# Designing a minibinder against an archaeal metal-dependent regulator

A surface that mixes hydrophobic side chains, charges of both signs and loop backbone poses a chemical problem: a binder must cover the greasy parts without leaving buried polar groups unpaired. This site, on a metal-dependent transcriptional regulator from Archaeoglobi, is such a surface. All structures and binding outcomes here come from computational prediction, not measurement.

The target, possibly one domain of the full protein: MSTMDTEFIIRTLFKAHESGNYVIGPSYLAEELEIPKSTAQKILLRLSELGYGFYVEKKGFILSEHGLREGKKILRKHRLLECLLEDLGLDKSEICEEASKIDLALGDGLERLIEERYGKRERCPCGKPIPSF

The starting binder, 65 residues long: PLTPEERDLLAYREFEASEGKDPAARLRMFRLLDKFVEEAGPEFFPDYDREADMTPEELAAYRAQ

The predicted pose of the binder on its target:
């Protein structure tokens, strides 16, 4: 885990949750991260130990309330940033990928400005809902 | 009476509050997971086992419904 970005994994899990995939197995995570299934299982166990969710072998992982809250924060940043990138003229086919390169690195100042300008929007440029609290 | 959504949220909260150790809360959460897998399409969950991680008592209760 120390070599993997916990935030990146939580974003991946919350995106699945948002799409209706409330249960995540090691196979799904292994495919998404291009890692061995045994490594994905260890990650899910570790996230459970850290309080982000509950992992039961042969049933799957579900996000806890804490995990959901953190996932919402991360995904909201991503989708609000997409709004900025669209306004700057970035092509729709590139917006999600470019936002993914930047979103986890956003500092508090820029995040605050993006929230002020785009925080009322309900949908990102791709039509997906922007998580709200 | 609780709505289906409120019932699901309650199952989730009870499972979380008991840290997954209370048998009744575990069974309610496991049934909720069964529902999610069926709704998503069970073919997308090749490792899923409805009866995994159950004591004999839990399994008997699970199968009685």

Each mutant is compared with its parent sequence, the best design up to that point. All changes are in the binder.

## 1. Phe30→Gln and Asp47→Glu

Phe30, in the binder's second helix, rests against target Lys59, while loop residue Asp47 forms a salt bridge with target Lys37. The predicted effect of changing both is negative, so the starting design remains the parent sequence.

The mutant cannot be placed reliably on the target. Glutamine may cover the lysine's hydrocarbon stem less well than a ring does, though the longer acid at 47 could also be responsible.

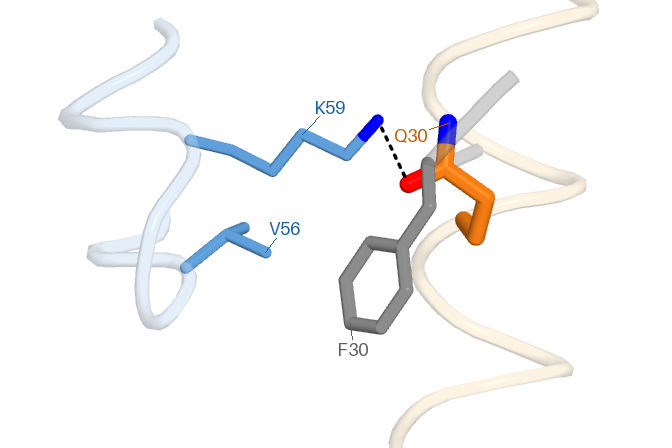
Phe30→Gln beside target Val56 and Lys59, with the old side chain gray, the new one orange and target residues blue. These views use one predicted model apiece and draw its polar contacts as dashes; a bond that most other predictions lack is treated as absent in the text.

## 2. Asp47→Pro and Arg50→Lys

Both positions lie in the binder's loop, where Asp47 pairs with target Lys37 and the backbone of Arg50 hydrogen-bonds to target Lys59. This mutant has a negative predicted effect and is set aside.

No dependable binding geometry emerges. Proline cannot form a salt bridge and restricts the backbone, either of which might hurt at 47, but its effect cannot be separated from that of Lys50.

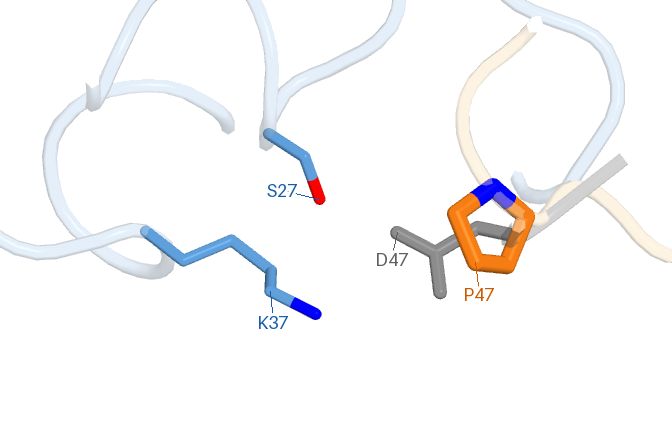
Asp47→Pro near target Ser27 and Lys37, with the mutant overlaid on the parent's pose.

## 3. Glu16→Val and Arg50→Pro

Glu16, in the first helix, touches target Phe54 and Glu65, bringing two negative charges together. Arg50 bonds to target Lys59 through its backbone. The predicted effect is positive, and both changes enter the parent sequence.

Val16 lies against target Ser64 and Glu65, and Pro50 keeps the backbone bond. Binder Phe15 gains contact with target Ile62. Binder Tyr12 gains target His17 and Tyr22 while losing its bond to the target's Ser64 backbone. A compact, nonpolar residue plausibly suits the space beside Glu65, and proline may steady the loop; either could account for the gain.

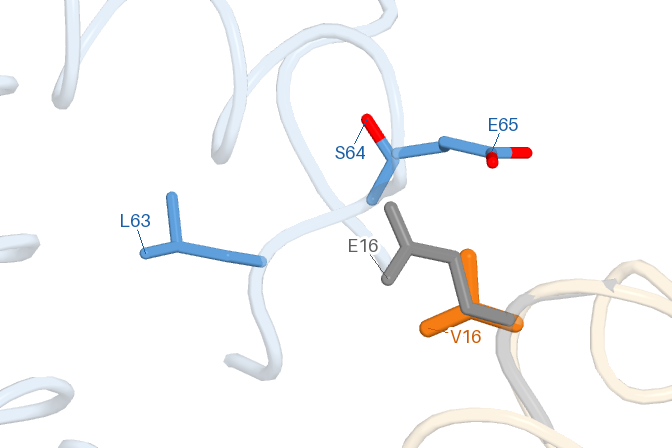
Glu16→Val near target Leu63, Ser64 and Glu65, with the old binder overlaid on the new pose.

## 4. Met29→Phe and Phe45→Ile

Met29, in the second helix, contacts target Ile62, and loop residue Phe45 now only grazes target Gly25. Here the predicted effect is strongly negative, and neither change is kept.

The model finds no trustworthy arrangement of the complex. A rigid ring may not fit where flexible methionine does, or the loop may need its phenylalanine more than that faint contact suggests.

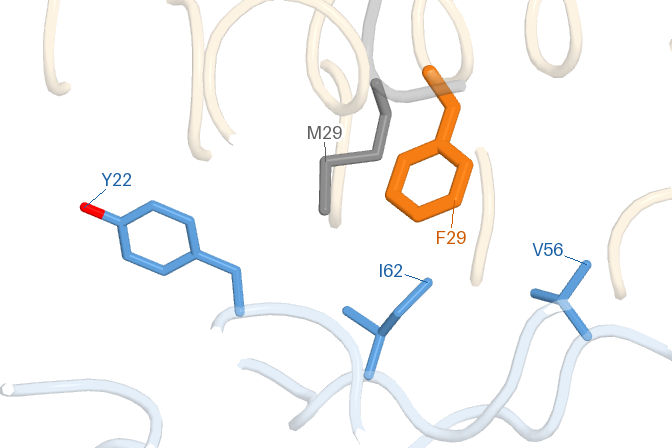
Met29→Phe with target Tyr22, Val56 and Ile62.

## 5. Phe30→Tyr and Phe36→Asp

These two rings project from the second helix, Phe30 onto target Lys59 and Phe36 onto target Asn21 and Val23. The predicted effect is strongly positive, making this mutant the parent sequence.

Tyr30 retains the lysine contact, Asp36 hydrogen-bonds to the backbone of target Tyr22, and binder Leu33 picks up contact with target Ile62. The likely lesson is that this target loop prefers a polar partner for its backbone to a hydrophobic cover. Tyr30 may share the credit.

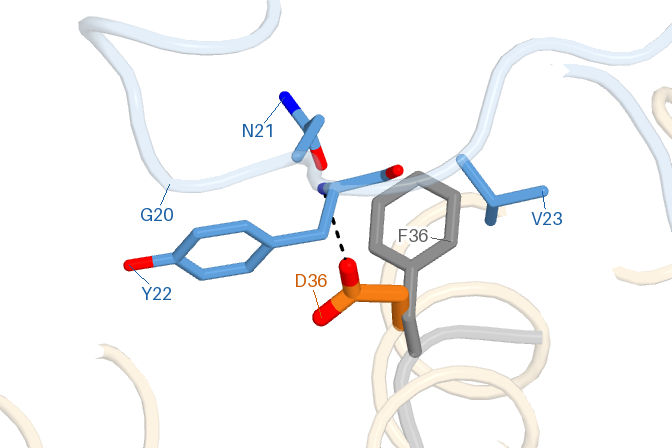
Phe36→Asp with target Gly20, Asn21, Tyr22 and Val23.

## 6. Asp36→Trp and Tyr48→Gln

Asp36 bonds to the backbone of target Tyr22, and Tyr48, in the binder's loop, leans on target Lys59. Replacing them has a strongly negative predicted effect, so the parent sequence stands.

The new contacts are too uncertain to describe. Tryptophan returns a bulky ring to 36 and offers no side-chain oxygen to accept a hydrogen bond, while glutamine removes an aromatic neighbor of the lysine. Both could be costly.

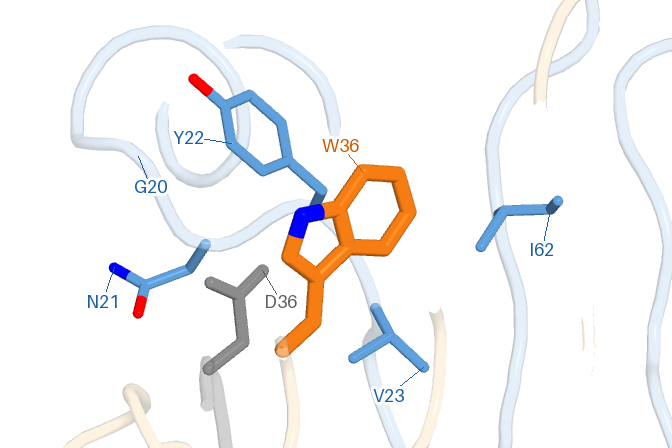
Asp36→Trp with target Gly20, Asn21, Tyr22, Val23 and Ile62.

## 7. Tyr12→Leu and Leu33→Tyr

Tyr12, in the first helix, sits among target His17, Tyr22, Ile62 and Leu68 and hydrogen-bonds to the backbone of target Leu63. Leu33, in the second, touches target Tyr22, Val23, Lys59 and Ile62. The predicted effect is negative by a wide margin, and both changes are dropped.

Leu12 reaches only Tyr22, the one contact that Tyr33 gives up. Binder Asp49 loses its backbone bond to target Lys59. Binder Leu9 and Asp36 gain contact with Tyr22, and Asp36 bonds to the Val23 backbone, without making up the deficit. The shrunken footprint at 12 is a likely cause, although Tyr33 may contribute.

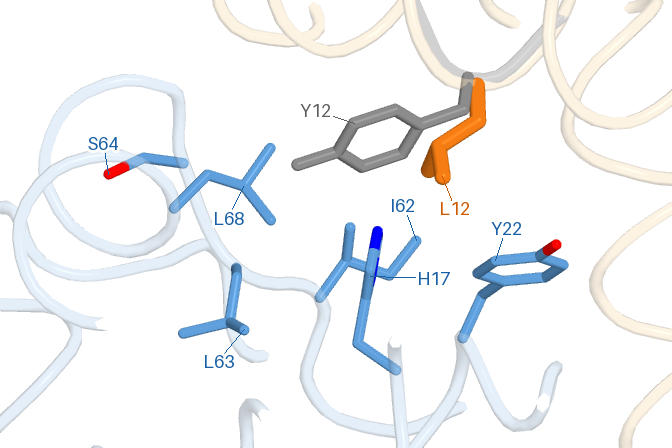
Tyr12→Leu with target His17, Tyr22, Ile62, Leu63, Ser64 and Leu68.

## 8. Tyr30→Met and Ala52→Arg

Tyr30 lies along target Lys59, while loop residue Ala52 just brushes target Glu57, Lys58 and Lys59. A large negative effect is predicted, leaving the parent sequence unchanged.

The binder's placement is unresolved. Losing the flat ring at 30 may matter, as may bringing a long, positive side chain toward the target's lysines.

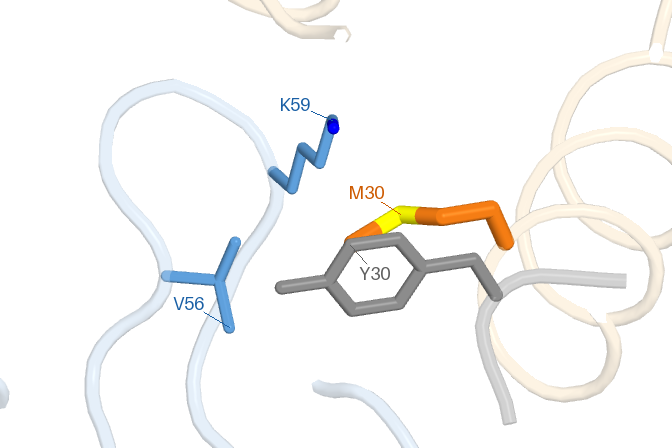
Tyr30→Met with target Val56 and Lys59.

## 9. Tyr12→Ile and Phe45→Tyr

Tyr12 occupies the pocket formed by target His17, Tyr22, Ile62 and Leu68, and Phe45 in this parent covers target Val23 and Gly25. The predicted effect is strongly negative, and the mutant is discarded.

There is no reliable complex to inspect. Short, branched isoleucine probably cannot match tyrosine's reach, and its side chain cannot bond to target Leu63. The added hydroxyl at 45 may also be unwelcome against a nonpolar patch.

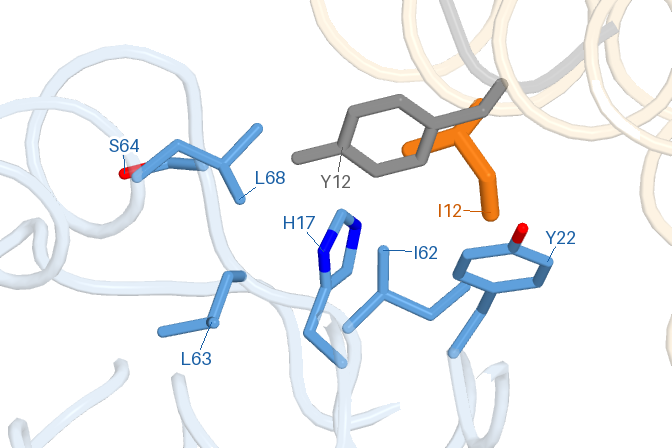
Tyr12→Ile with target His17, Tyr22, Ile62, Leu63, Ser64 and Leu68.

## 10. Leu33→Arg and Asp53→Asn

Leu33 spans target Tyr22, Val23, Lys59 and Ile62, and loop residue Asp53 touches target Val56. Together the changes have a strongly negative predicted effect, and neither goes forward.

The model cannot settle on a bound position. Arginine would put a charge among largely hydrophobic neighbors and close to Lys59, which seems more disruptive than the amide at 53, though neither is tested alone.

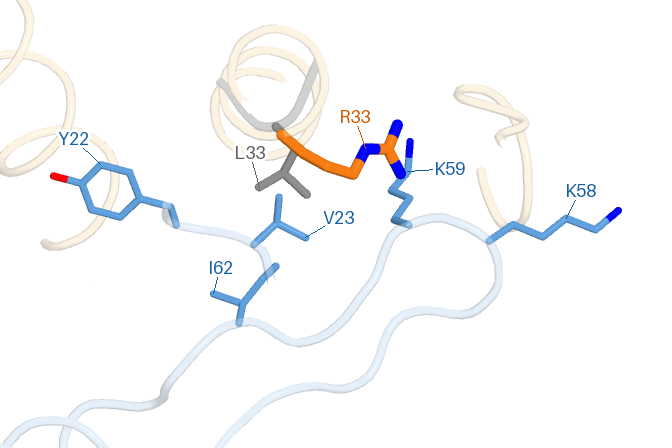
Leu33→Arg near target Tyr22, Val23, Lys58, Lys59 and Ile62, with the mutant overlaid on the parent's pose.

## 11. Tyr12→Met and Phe45→Asn

Tyr12 fills its pocket and bonds to the backbone of target Leu63, while Phe45 rests on target Val23 and Gly25. For this pair the predicted effect is sharply negative, and the parent sequence is retained.

No credible docking results. Methionine is flexible but supplies neither ring nor hydroxyl, and asparagine offers little hydrophobic surface, so two separate patches may be weakened at once.

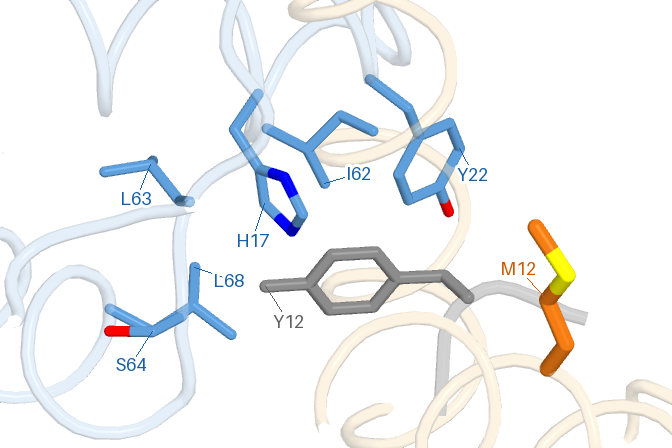
Tyr12→Met near target His17, Tyr22, Ile62, Leu63 and Leu68, with the mutant overlaid on the parent's pose.

## 12. Tyr12→Phe and Phe44→Met

Tyr12 extends its hydroxyl to the backbone of target Leu63, and loop residue Phe44 skims target Ser27, Tyr28 and Glu31. The predicted effect is negative, so both original residues stay.

Phe12 keeps the contacts with target His17, Tyr22, Ile62 and Leu68 but lacks the hydrogen bond. Met44 settles against target Tyr28. The setback is smaller than in the mutants with leucine, isoleucine or methionine at 12, suggesting that ring and hydroxyl both help, although the accompanying changes differ.

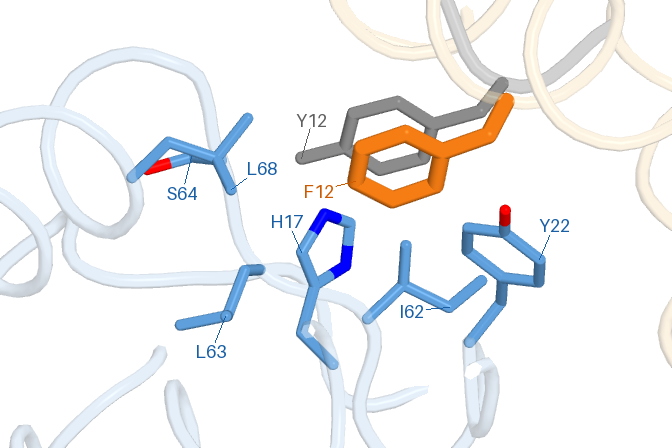
Tyr12→Phe with target His17, Tyr22, Ile62, Leu63, Ser64 and Leu68.

## 13. Phe44→His and Ala52→Glu

Both loop residues make only glancing contact, Phe44 with target Ser27, Tyr28 and Glu31, and Ala52 with target Glu57, Lys58 and Lys59. The predicted effect is strongly negative, and the changes are not adopted.

His44 scarcely reaches Ser27, while Glu52 lies against Lys58 and bonds through its backbone to Lys59. These contacts do not explain the loss.

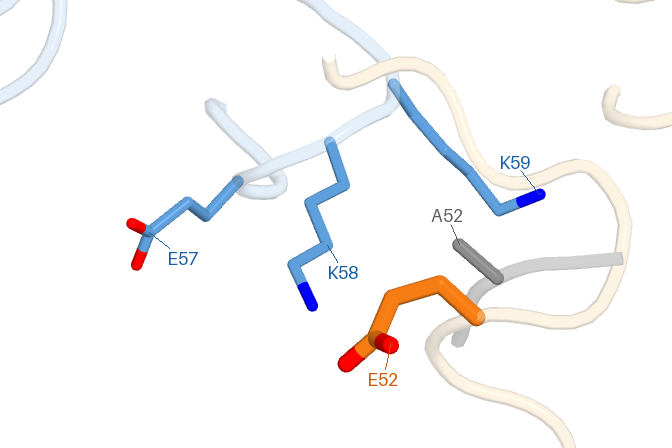
Ala52→Glu with target Glu57, Lys58 and Lys59.

## 14. Val16→Gln and Phe44→Glu

Val16 meets target Ser64 and Glu65, and Phe44 lies at the fringe of target Ser27, Tyr28 and Glu31. The prediction is a large negative effect, so the parent sequence holds.

Gln16 keeps valine's contacts and adds a bond to the Ser64 backbone. Glu44 bonds through its own backbone to Ser27 but sits near the like-charged Glu31. Binder Leu9 and Met29 gain contact with target Tyr22, whereas Leu33 loses target Ile62 and Asp36 loses its bond to the Tyr22 backbone. Repulsion and these losses may outweigh the added hydrogen bonds.

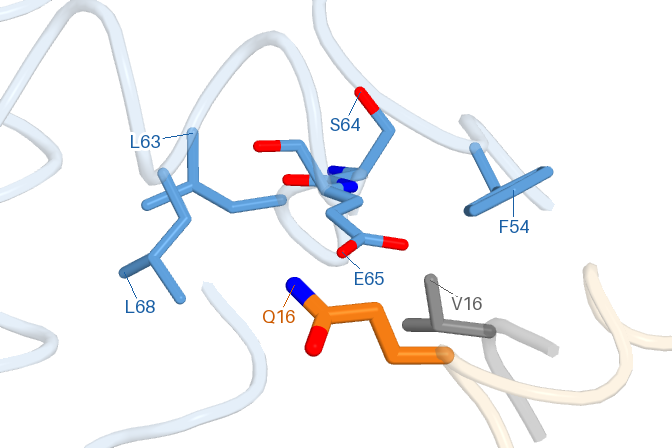
Val16→Gln with target Phe54, Leu63, Ser64, Glu65 and Leu68.

## 15. Tyr30→Met and Ala52→Tyr

Tyr30 flanks target Lys59, and Ala52 lightly touches the target stretch from Glu57 to Lys59. The mutant's predicted effect is strongly negative, and it is set aside.

Its binding geometry is uncertain. Both Met30 mutants fare badly, as does the Gln30 mutant, which points toward a preference for a ring at 30. Yet every larger residue tried at 52 also accompanies a steep loss, so the cause remains open.

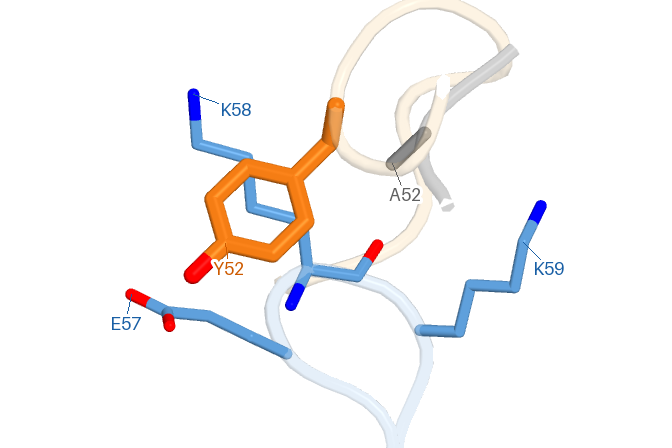
Ala52→Tyr near target Glu57, Lys58 and Lys59, with the mutant overlaid on the parent's pose.

## 16. Leu9→Glu and Asp36→Gln

Leu9, in the first helix, hardly reaches target Tyr22, and Asp36 bonds to that residue's backbone. The predicted effect is positive, and both changes join the parent sequence.

Glu9 hydrogen-bonds to Tyr22. Gln36 rests against Tyr22 and bonds to the backbones of target Gly20, Tyr22 and Val23. Glutamine is longer than aspartate and can donate as well as accept hydrogen bonds, which probably suits a loop presenting both carbonyl and NH groups. The gain cannot be assigned to either change alone.

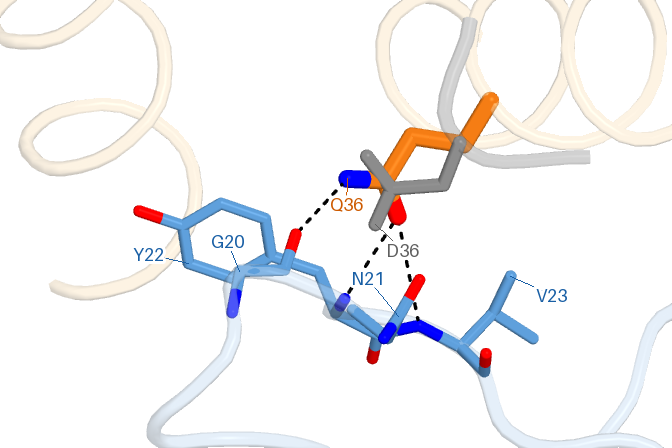
Asp36→Gln with target Gly20, Asn21, Tyr22 and Val23.

## 17. Phe15→Val and Phe44→Asn

Phe15, in the first helix, presses on target Phe54 and Ile62, while Phe44 has only a faint contact with target Ser27. Changing them gives a strongly negative predicted effect, and the parent sequence is kept.

The model offers no convincing complex. Valine is probably too short to span that hydrophobic patch, but every mutant lacking Phe44 loses ground, so Asn44 may contribute too.

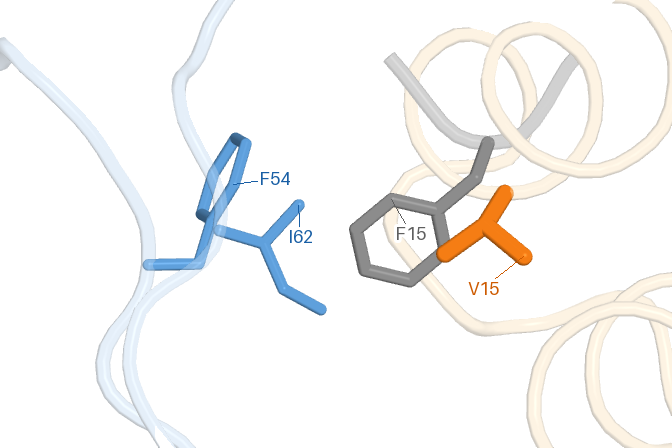
Phe15→Val with target Phe54 and Ile62.

## What the predictions favor at this site

Mutant 16 is the best design overall, with a confidently modelled interface and predicted binding far better than that of the start. It carries Leu9→Glu, Glu16→Val, Phe30→Tyr, Phe36→Gln and Arg50→Pro.

Its sequence: PLTPEERDELAYREFVASEGKDPAARLRMYRLLDKQVEEAGPEFFPDYDPEADMTPEELAAYRAQ

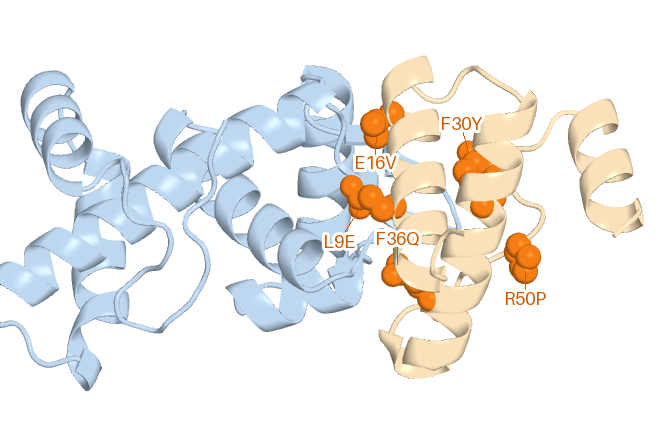
The whole final complex, with the target pale blue, the binder pale orange and side chains that differ from the start as orange spheres.

The predictions favor a hydrophobic center in which binder Tyr12, Phe15, Met29 and Leu33 gather around target Ile62. Tyrosine is preferred at 12, apparently because it both fills a pocket and bonds to the backbone of target Leu63. Target Lys59 is best flanked by aromatic residues at binder positions 30 and 48, with the backbones of binder Asp49 and Pro50 supplying hydrogen bonds. Along the target loop from Gly20 to Val23, the favored polar partners are glutamine at 36 and glutamate at 9, with binder Leu32 and Phe45 providing hydrophobic cover.

Because the changes come in pairs, each preference is an inference. With that caution, the predictions argue against bulky rings at binder positions 29, 33 and 36, a positive charge at 33, and acids facing target Glu65 or Glu31. They favor keeping the rings at 12, 15, 30, 45 and 48, and leaving binder Phe44 and Ala52 in place, even though those two make little contact with the target.